The starting design is a helical minibinder of 66 residues, directed at a DUF4332 domain-containing protein from Cyanophyceae.

Target sequence: MKFSTTSQTCSSLNFPIDQLPALSTEDCQKLKDHAITNTCTLLQKAGRNKAQKEELAIALGVRFQLLTKWIAFADLARIPAVGCQHCGVIVHSGIVSVEQLAQTPLDKLHKQIMRLQVQNFNRADLCPDIGEMSIWIKQAQQLMTKKIRAVI

Starting binder sequence: QELSFEELFDKGLEIFIEAFENGDEEEYDEKLEERKKKISESQLRELDEYFEEYRDNFRRFRRSRQ

Predicted complex (target, then binder):
């Protein structure tokens, strides 16, 4: 068995596209048919402005609002502590980008997510704790100032 | 027929995301008011706090960019 001891943990996350929350099998196939097989490729093809996203939605045959929601998931999933596990709850709290999360006060984020978890799941005990949310914000800020910021 | 809480919530989120992308808070208000006409008062009461928090997020983000 061969093991390398020289690798460092990567800070940037990239997921197979089928790990996005609430992506139907049909919509997943539309993305794959257009060579969008991972979250980083989705962000790259979506571009930086509305017109590019609208063109992509037309090419995929999906509603613009739905595509924009997937883009928000993929953007937030770049944050190591968030990934595909937590991007959904963050977007449903009304925070739709790493940039927006990076400037969201911790107490505001915590209140919004607690309200969501109580209303939807009636399980406040399943909510990520405030310490975990603090890490999300810190890592979002690191991405905004950092060596892995993509210029598109 | 009544849509579930999740379905109504998702529709409001989609309106917010589009308006946020456009930078147009009035679009959010107008489209959200049209949606609200199609839901019951009890469902609206449950959802209204989320929709107001979205508006606050919109305004906060815009101010922080100044």
């Amino acid at each position: 068995m061969k093991f390398s001891t020289t690798s460092q943990t990567c800070s940037s996350l990239n997921f197979p596209i089928d790990q996005l929350p609430a992506l139907s099998t049909e919509d997943c196939q539309k993305l794959k048919d257009h060579a969008i097989t991972n979250t980083c490729t989705l962000l790259q093809k979506a571009g930086r402005n509305k017109a590019q996203k609208e063109e992509l939605a037309i090419a995929l045959g999906v509603r613009f609002q739905l595509l924009t929601k997937w883009i928000a998931f993929a953007d937030l999933a770049r944050i190591p502590a968030v990934g595909c596990q937590h991007c959904g709850v963050i977007v449903h709290s009304g925070i739709v980008s790493v940039e927006q999360l990076a400037q969201t006060p911790l107490d505001k984020l915590h209140k919004q997510i607690m309200r969501l978890q109580v209303q939807n799941f009636n399980r406040a005990d399943l909510c990520p704790d405030i310490g975990e949310m603090s890490i999300w914000i810190k890592q979002a800020q690191q991405l905004m100032t950092k060596k892995i910021r993509a210029v598109i | 027929q009544e849509l579930s809480f999740e379905e109504l919530f998702d529709k409001g989120l989609e309106i917010f995301i589009e308006a946020f992308e456009n930078g147009d808070e009035e679009e959010y208000d107008e489209k959200l008011e049209e949606r609200k006409k199609k839901i019951s008062e009890s469902q609206l009461r449950e959802l209204d706090e989320y929709f107001e928090e979205y508006r606050d997020n919109f305004r906060r983000f815009r101010r922080s960019r100044q």

The binder meets the target with its first and third helices. On the first, Phe9, Leu13, Ile17 and Phe20 lie against a target surface that includes His92, Leu116, Thr68 and Val96, while Glu14 and Glu21 pair with the target's Arg63, Lys69 and Lys53. On the third, Tyr54 and Asn57 hydrogen-bond to the target's backbone from His92 to Gly94, and Phe61 rests on the target's Glu99, Gln100 and Gln103.

All structures and outcomes here come from a prediction model, not from experiment. Each mutation is in the binder, and each mutant is compared with its parent, the best design up to that point.

## Mutant 1: Phe61Trp

Phe61Trp ranks far worse than the starting design. The phenylalanine, on the third helix, packs against the target's Glu99, Gln100 and Gln103. With the larger ring the model cannot place the binder reliably, so no contacts are available to explain the drop.

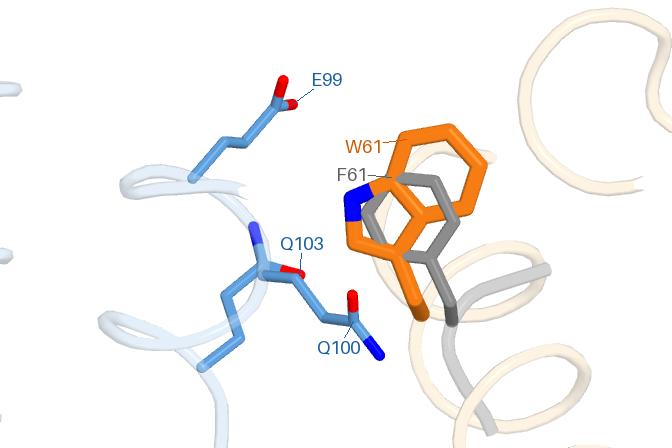
Phe61Trp beside target Glu99, Gln100 and Gln103, with the old side chain gray, the new one orange and target residues blue. Only one of the repeated predictions is pictured each time, with dashes for its possible hydrogen bonds; the text follows the consensus of the predictions, so the two can differ.

## Mutant 2: Ile17Leu/Glu53Asp

Predicted affinity is higher with Ile17Leu/Glu53Asp, which becomes the parent. Leu17 keeps the isoleucine's contacts with target Thr68, Lys69 and Val96. The shorter acid at position 53 changes partners, leaving target Lys108 to form a salt bridge with Arg115 and pack against Gln112. Binder Asn57 also loses its hydrogen bond to that lysine. This comparison cannot divide the credit between the mutations.

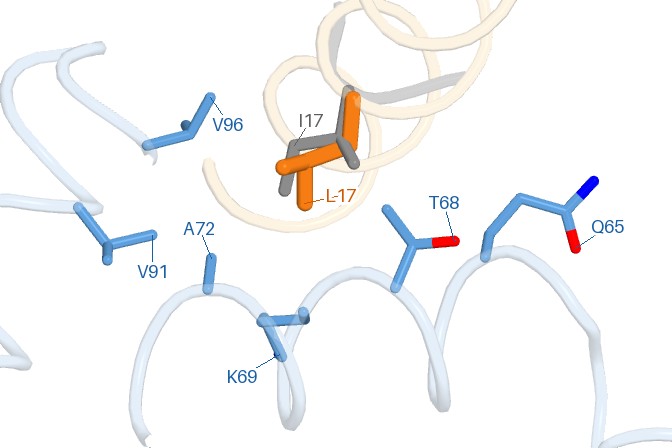
Ile17Leu among target Thr68, Lys69, Val91 and Val96.

## Mutant 3: Phe5Lys

Phe5Lys scores below the parent. Near the start of the first helix, Phe5 lies against target Asn120. Lysine keeps that contact, adds a hydrogen bond to the Asn120 backbone and reaches target Phe121, but binder Phe9 comes away from target His92. The aromatic ring may help seat this end of the helix in a way that a flexible, charged chain cannot.

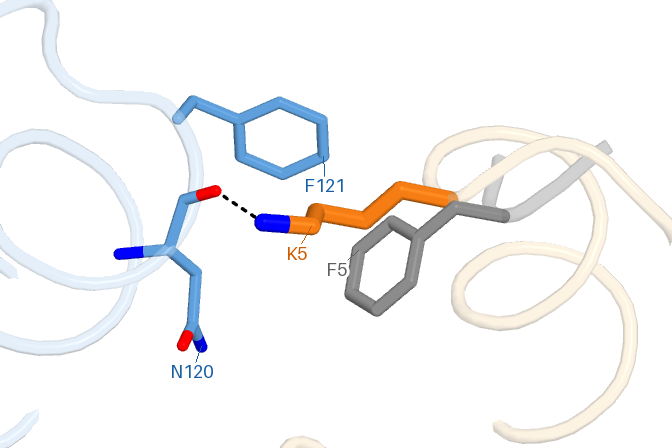
Phe5Lys next to target Asn120 and Phe121.

## Mutant 4: Glu46Arg/Tyr54Phe

Glu46Arg/Tyr54Phe is more likely to bind, by the model, and both mutations are carried forward. Glu46 has no consistent contact, and arginine only grazes target Asn120. Without its hydroxyl, residue 54 gives up a hydrogen bond to the target's His92 backbone but still covers Ser93 and Gly94, so that bond appears dispensable. Elsewhere, binder Asn57 loses two hydrogen bonds, while the backbone at Arg62 and Ser64 gains bonds to target Gln103 and Glu99. Neither mutation can be credited alone.

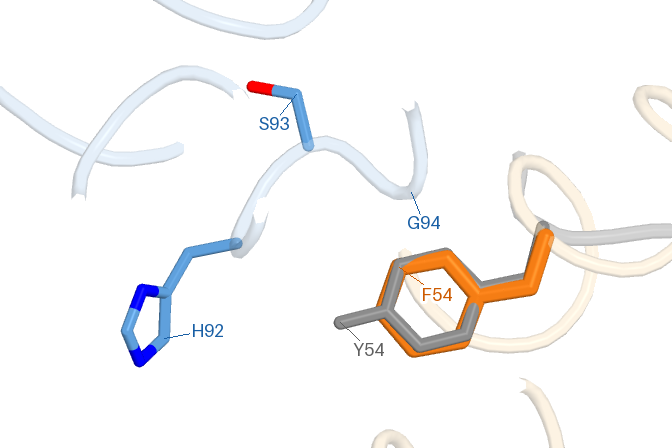
Tyr54Phe over target His92, Ser93 and Gly94.

## Mutant 5: Leu17Asp

Leu17Asp is predicted to be very harmful. Leucine sits against target Thr68, Lys69 and Val96, whereas the aspartate mutant has no dependable modelled position. Although a lysine is nearby, this site probably needs a nonpolar side chain, since burying a carboxylate strips it of water at considerable cost.

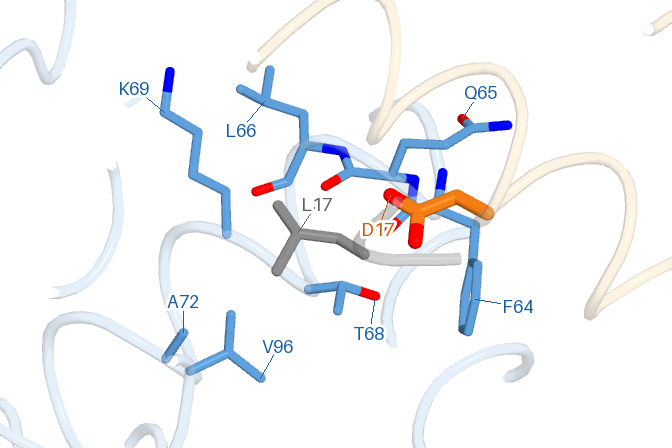
Leu17Asp overlaid on the parent's pose, near target Thr68, Lys69 and Val96.

## Mutant 6: Phe61Leu

With Phe61Leu, predicted affinity is much lower. Of the three target residues under the ring, leucine retains only Gln100, losing Glu99 and Gln103. A new salt bridge from binder Arg65 to target Glu99 does not compensate. A flat ring seems better able to span these long polar side chains.

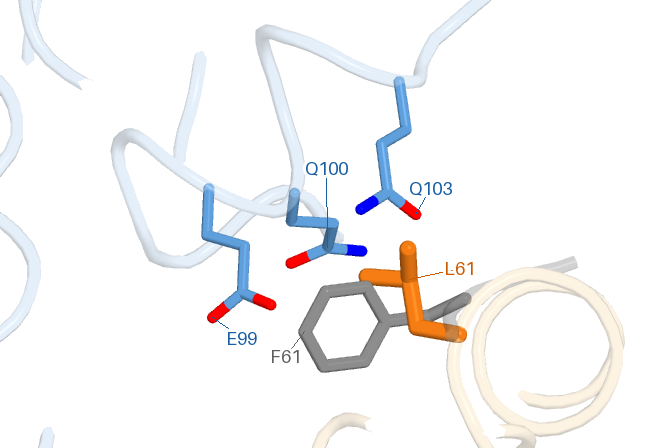
Phe61Leu facing target Glu99, Gln100 and Gln103.

## Mutant 7: Arg60Tyr

Arg60Tyr ranks worse. The arginine packs against target Pro105 and Lys108, despite sharing the lysine's positive charge. Tyrosine removes that repulsion, stays on Pro105 and hydrogen-bonds to the target's Gln103 backbone. However, the neighboring binder Phe61 loses touch with target Glu99 and Gln103, which may outweigh those gains.

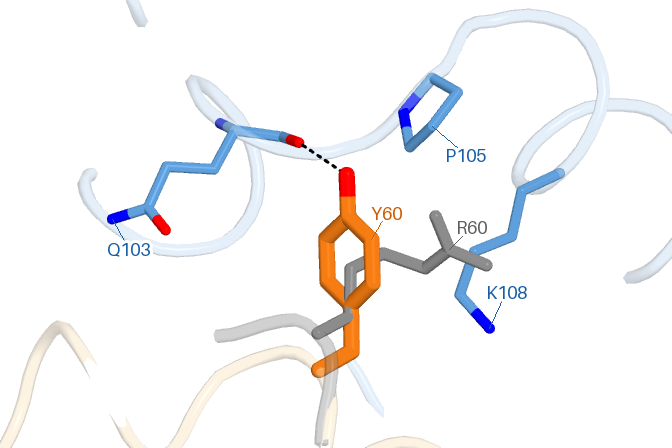
Arg60Tyr with target Gln103, Pro105 and Lys108.

## Mutant 8: Asn57Phe/Phe61Arg

Asn57Phe/Phe61Arg is far less likely to bind, by the model. It removes both the asparagine's hydrogen bond to the target's Gly94 backbone and the ring lying on target Glu99, Gln100 and Gln103. The prediction settles on no clear arrangement, and either mutation could be responsible.

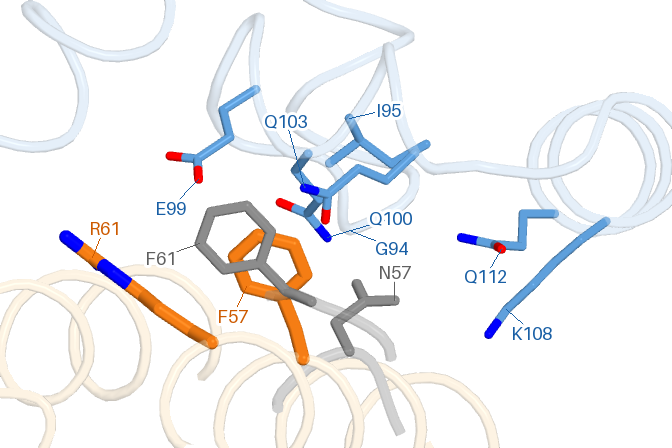
Asn57Phe/Phe61Arg near target Gly94, Glu99, Gln100 and Gln103.

## Mutant 9: Phe61Trp

Phe61Trp, now made on a parent carrying four mutations, scores above it and is kept. Tryptophan covers the same target residues as phenylalanine: Glu99, Gln100 and Gln103. Binder Asn57 regains hydrogen bonds to the target's Ser93 backbone and Gln112, and binder Arg65 pairs with Glu99, while the backbone bonds from Arg62 and Ser64 disappear. The contrast with mutant 1 suggests that the larger ring helps only in a suitable background, though which earlier mutation permits it is unknown.

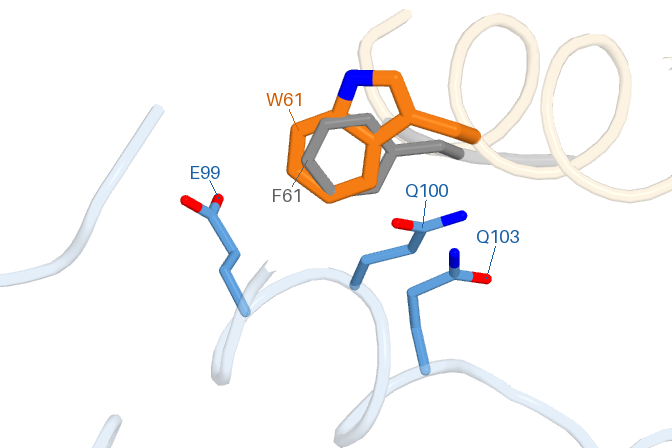
Phe61Trp against target Glu99, Gln100 and Gln103.

## Mutant 10: Leu13Phe/Tyr50Leu

The model ranks Leu13Phe/Tyr50Leu worse than the parent. Residue 13 leaves target His92 for Gln65, Thr68, Lys69 and Val96. Tyr50 packs against target Arg115, Leu116 and Asn120 and hydrogen-bonds to Asn120 and the Arg115 backbone, whereas leucine makes only glancing contact. The whole binder shifts, and its Phe9 and Phe16 lose target Leu116 and Gly94, respectively. Extra bulk at 13, the lost anchor at 50, or both may cause the shift.

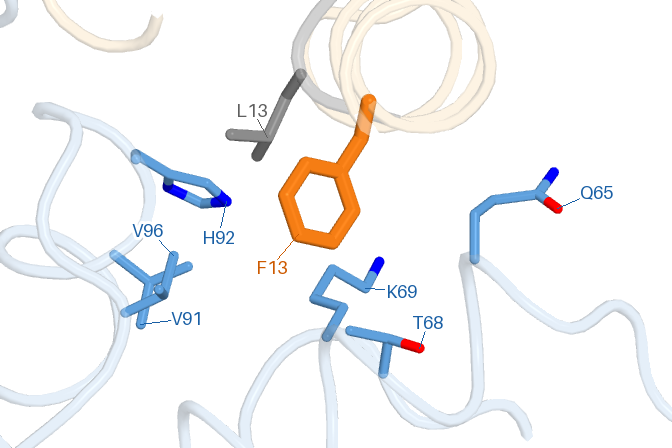
Leu13Phe amid target Gln65, Thr68, Lys69, His92 and Val96.

## Mutant 11: Glu21Gln/Arg46Val

Glu21Gln/Arg46Val scores far below the parent. Glu21 forms a salt bridge with target Lys53 and lies against Lys50 and Phe64, but neutral glutamine contacts only Thr68. Arg46, which in this parent hydrogen-bonds to target Asn120, gives way to a valine that scarcely reaches it. Losing an acid beside two lysines is a plausible cause, although the two effects are not separated.

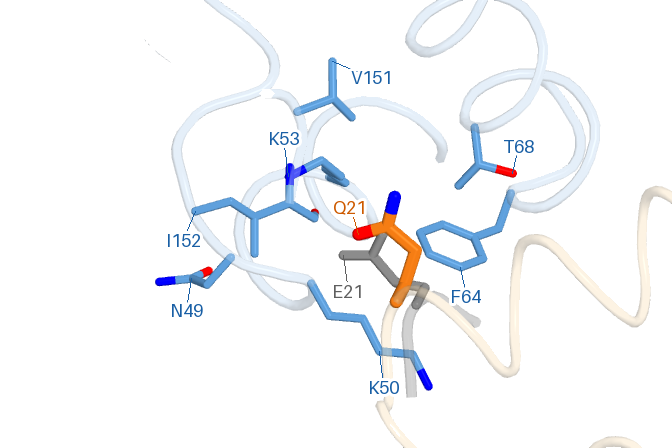
Glu21Gln near target Lys50, Lys53, Phe64 and Thr68.

## Mutant 12: Phe9Thr

Predicted affinity falls sharply with Phe9Thr. The ring packs against target His92 and Leu116, while threonine holds no lasting contact. Binder Tyr50 also loses its hold on target Arg115 and its hydrogen bond to Asn120. Phe9 thus appears both to fill space at the interface and to support the third helix's contacts.

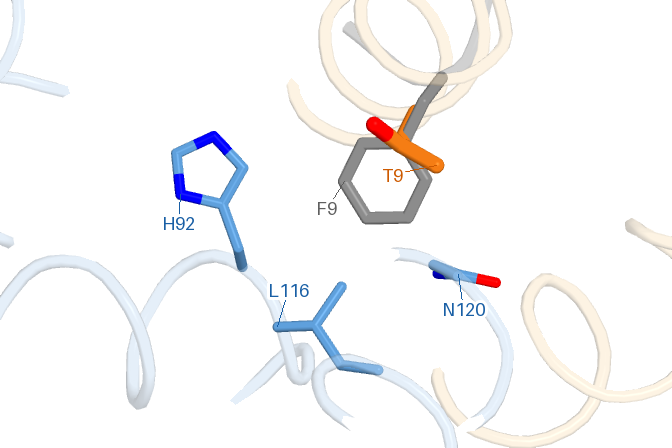
Phe9Thr opposite target His92, Leu116 and Asn120.

## Mutant 13: Asn22His

Asn22His ranks much worse. Both side chains touch target Lys50, but only asparagine hydrogen-bonds to it. The amide oxygen is probably a better-placed acceptor for the lysine than the histidine ring offers, though one bond is a thin explanation for so large a drop.

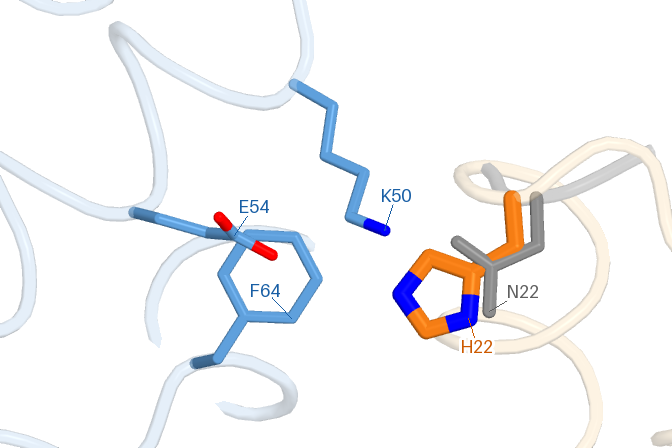
Asn22His beside target Lys50, Glu54 and Phe64.

## Mutant 14: Glu49Pro

Glu49Pro is predicted to be helpful and joins the parent. Proline preserves the packing against target Arg115 but gives up the glutamate's salt bridge, leaving binder Asp53 paired with that arginine. The contacts do not explain the gain. Proline may favorably restrict the backbone in this part of the third helix.

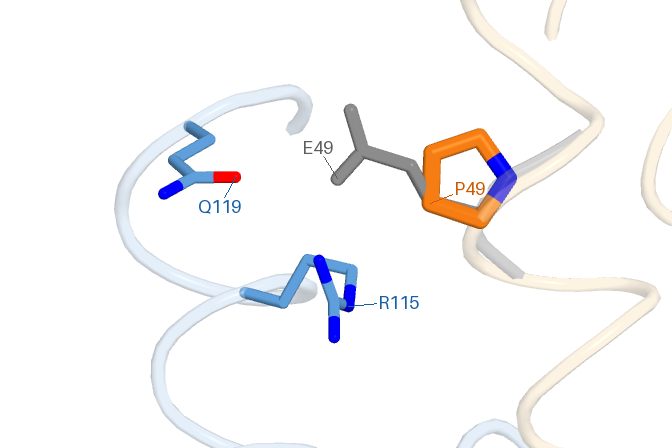
Glu49Pro next to target Arg115 and Gln119.

## Mutant 15: Asp53Glu

Restoring the original residue with Asp53Glu lowers predicted affinity. The longer acid still touches target Gln112 but trades Arg115 for Lys108 as its salt-bridge partner. Binder Asp56 and Asn57 also engage that lysine, while binder Phe20 loses target Gln100. This single reversal supports aspartate here, perhaps because its shorter reach suits Arg115.

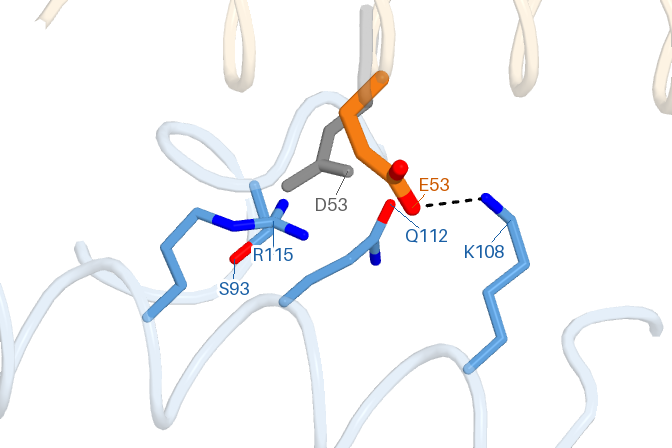
Asp53Glu with target Lys108, Gln112 and Arg115.

## Mutant 16: Phe20Ala

By the model, Phe20Ala is less likely to bind. The ring covers target Val96 and Gln100, whereas alanine only brushes Val96. Binder Trp61 picks up target Ile95, but hydrogen bonds from binder Asn22 to Lys50 and Asn57 to Gln112 are lost. A methyl group seems too small to fill this site.

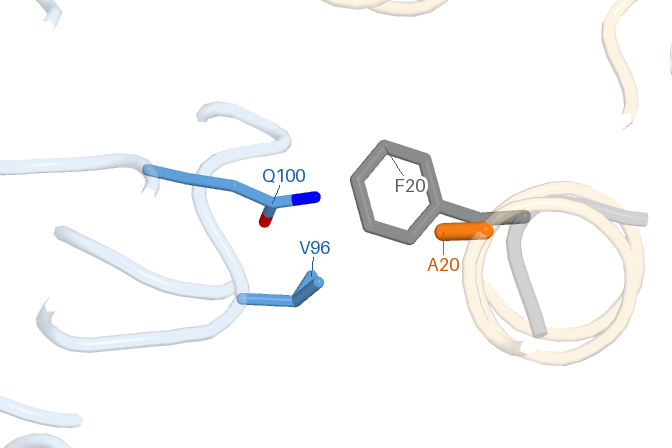
Phe20Ala by target Val96 and Gln100.

## Mutant 17: Trp61Phe

Trp61Phe scores below the parent, in agreement with mutant 9. Both rings contact target Glu99, Gln100 and Gln103, but with phenylalanine, binder Arg65 loses its salt bridge to Glu99 and binder Glu21 no longer packs against target Lys53. In this background, the broader ring may seat the binder better.

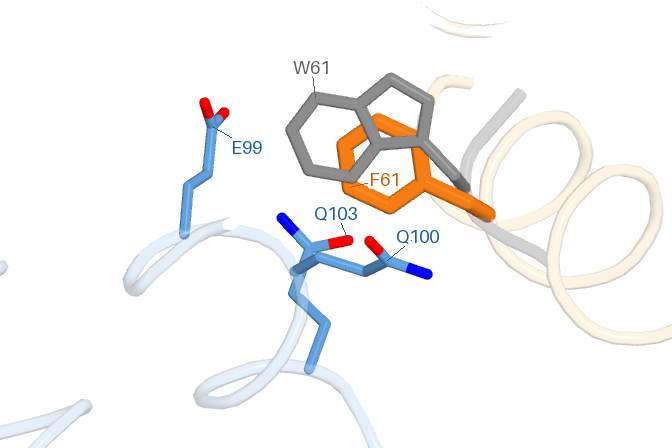
Trp61Phe over target Glu99, Gln100 and Gln103.

## Mutant 18: Glu6Asn

Glu6Asn ranks about level with the parent and is not retained. Glutamate hardly reaches target Phe121, while asparagine packs against it, and binder Tyr50 gains a contact with target Gln119. These additions at the edge of the interface appear to matter little.

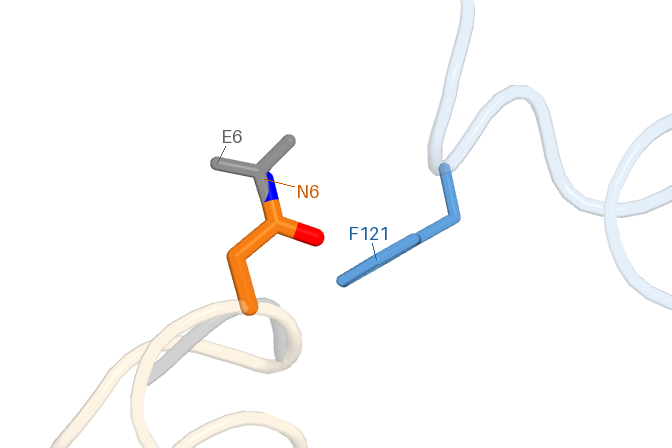
Glu6Asn beside target Phe121.

## Mutant 19: Asn57Met

Asn57Met is predicted to be strongly harmful. The asparagine hydrogen-bonds to the target's Ser93 and Gly94 backbone and to Gln112. Methionine still touches Gly94 but makes none of these bonds, probably leaving polar groups covered without partners. The same loss could contribute to the result for mutant 8.

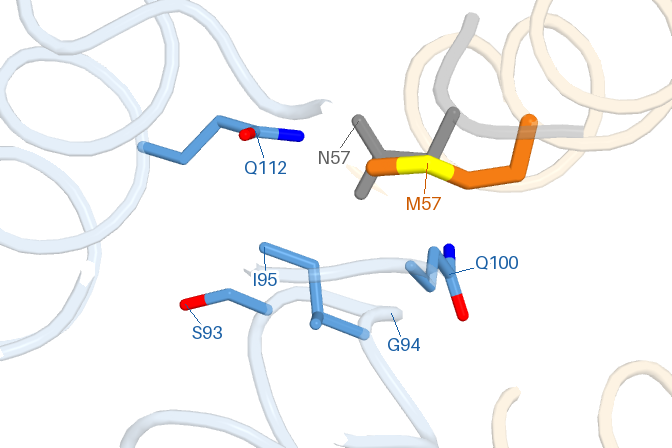
Asn57Met among target Ser93, Gly94, Ile95 and Gln112.

## What the predictions favor

The best design is mutant 14, which carries Ile17Leu/Glu46Arg/Glu49Pro/Glu53Asp/Tyr54Phe/Phe61Trp. It ranks far better than the starting design, and its interface is predicted with confidence.

Final binder sequence: QELSFEELFDKGLEIFLEAFENGDEEEYDEKLEERKKKISESQLRRLDPYFEDFRDNFRRWRRSRQ

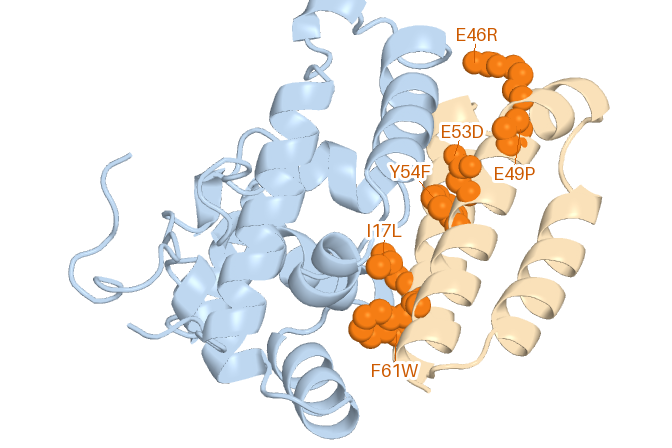
The final complex, with the target pale blue, the binder pale orange and side chains that differ from the start shown as orange spheres.

On the binder's first helix, the predictions favor nonpolar packing: Phe5 against target Asn120, Phe9 against His92 and Leu116, Leu17 against Thr68, Lys69 and Val96, and Phe20 against Val96 and Gln100. The target's Lys50 and Lys53 call for polar partners, namely binder Asn22 and probably the charge of Glu21.

On the third helix, they favor an amide at 57 for the target's Ser93–Gly94 backbone, a short acid at 53 for Arg115, and an aromatic ring at 61 across Glu99, Gln100 and Gln103. Tryptophan is preferred there only in the later backgrounds. Proline at 49 and arginine at 60 outperform the alternatives tried, while the support for Leu13, Arg46, Tyr50 and Phe54 comes only from paired mutations.

The predictions disfavor shrinking the rings at 9, 20 or 61, placing a charge at 5 or 17, and giving up the asparagine hydrogen bonds at 22 or 57. A new hydrogen bond or salt bridge does not by itself raise predicted affinity, particularly when existing packing is lost along the way.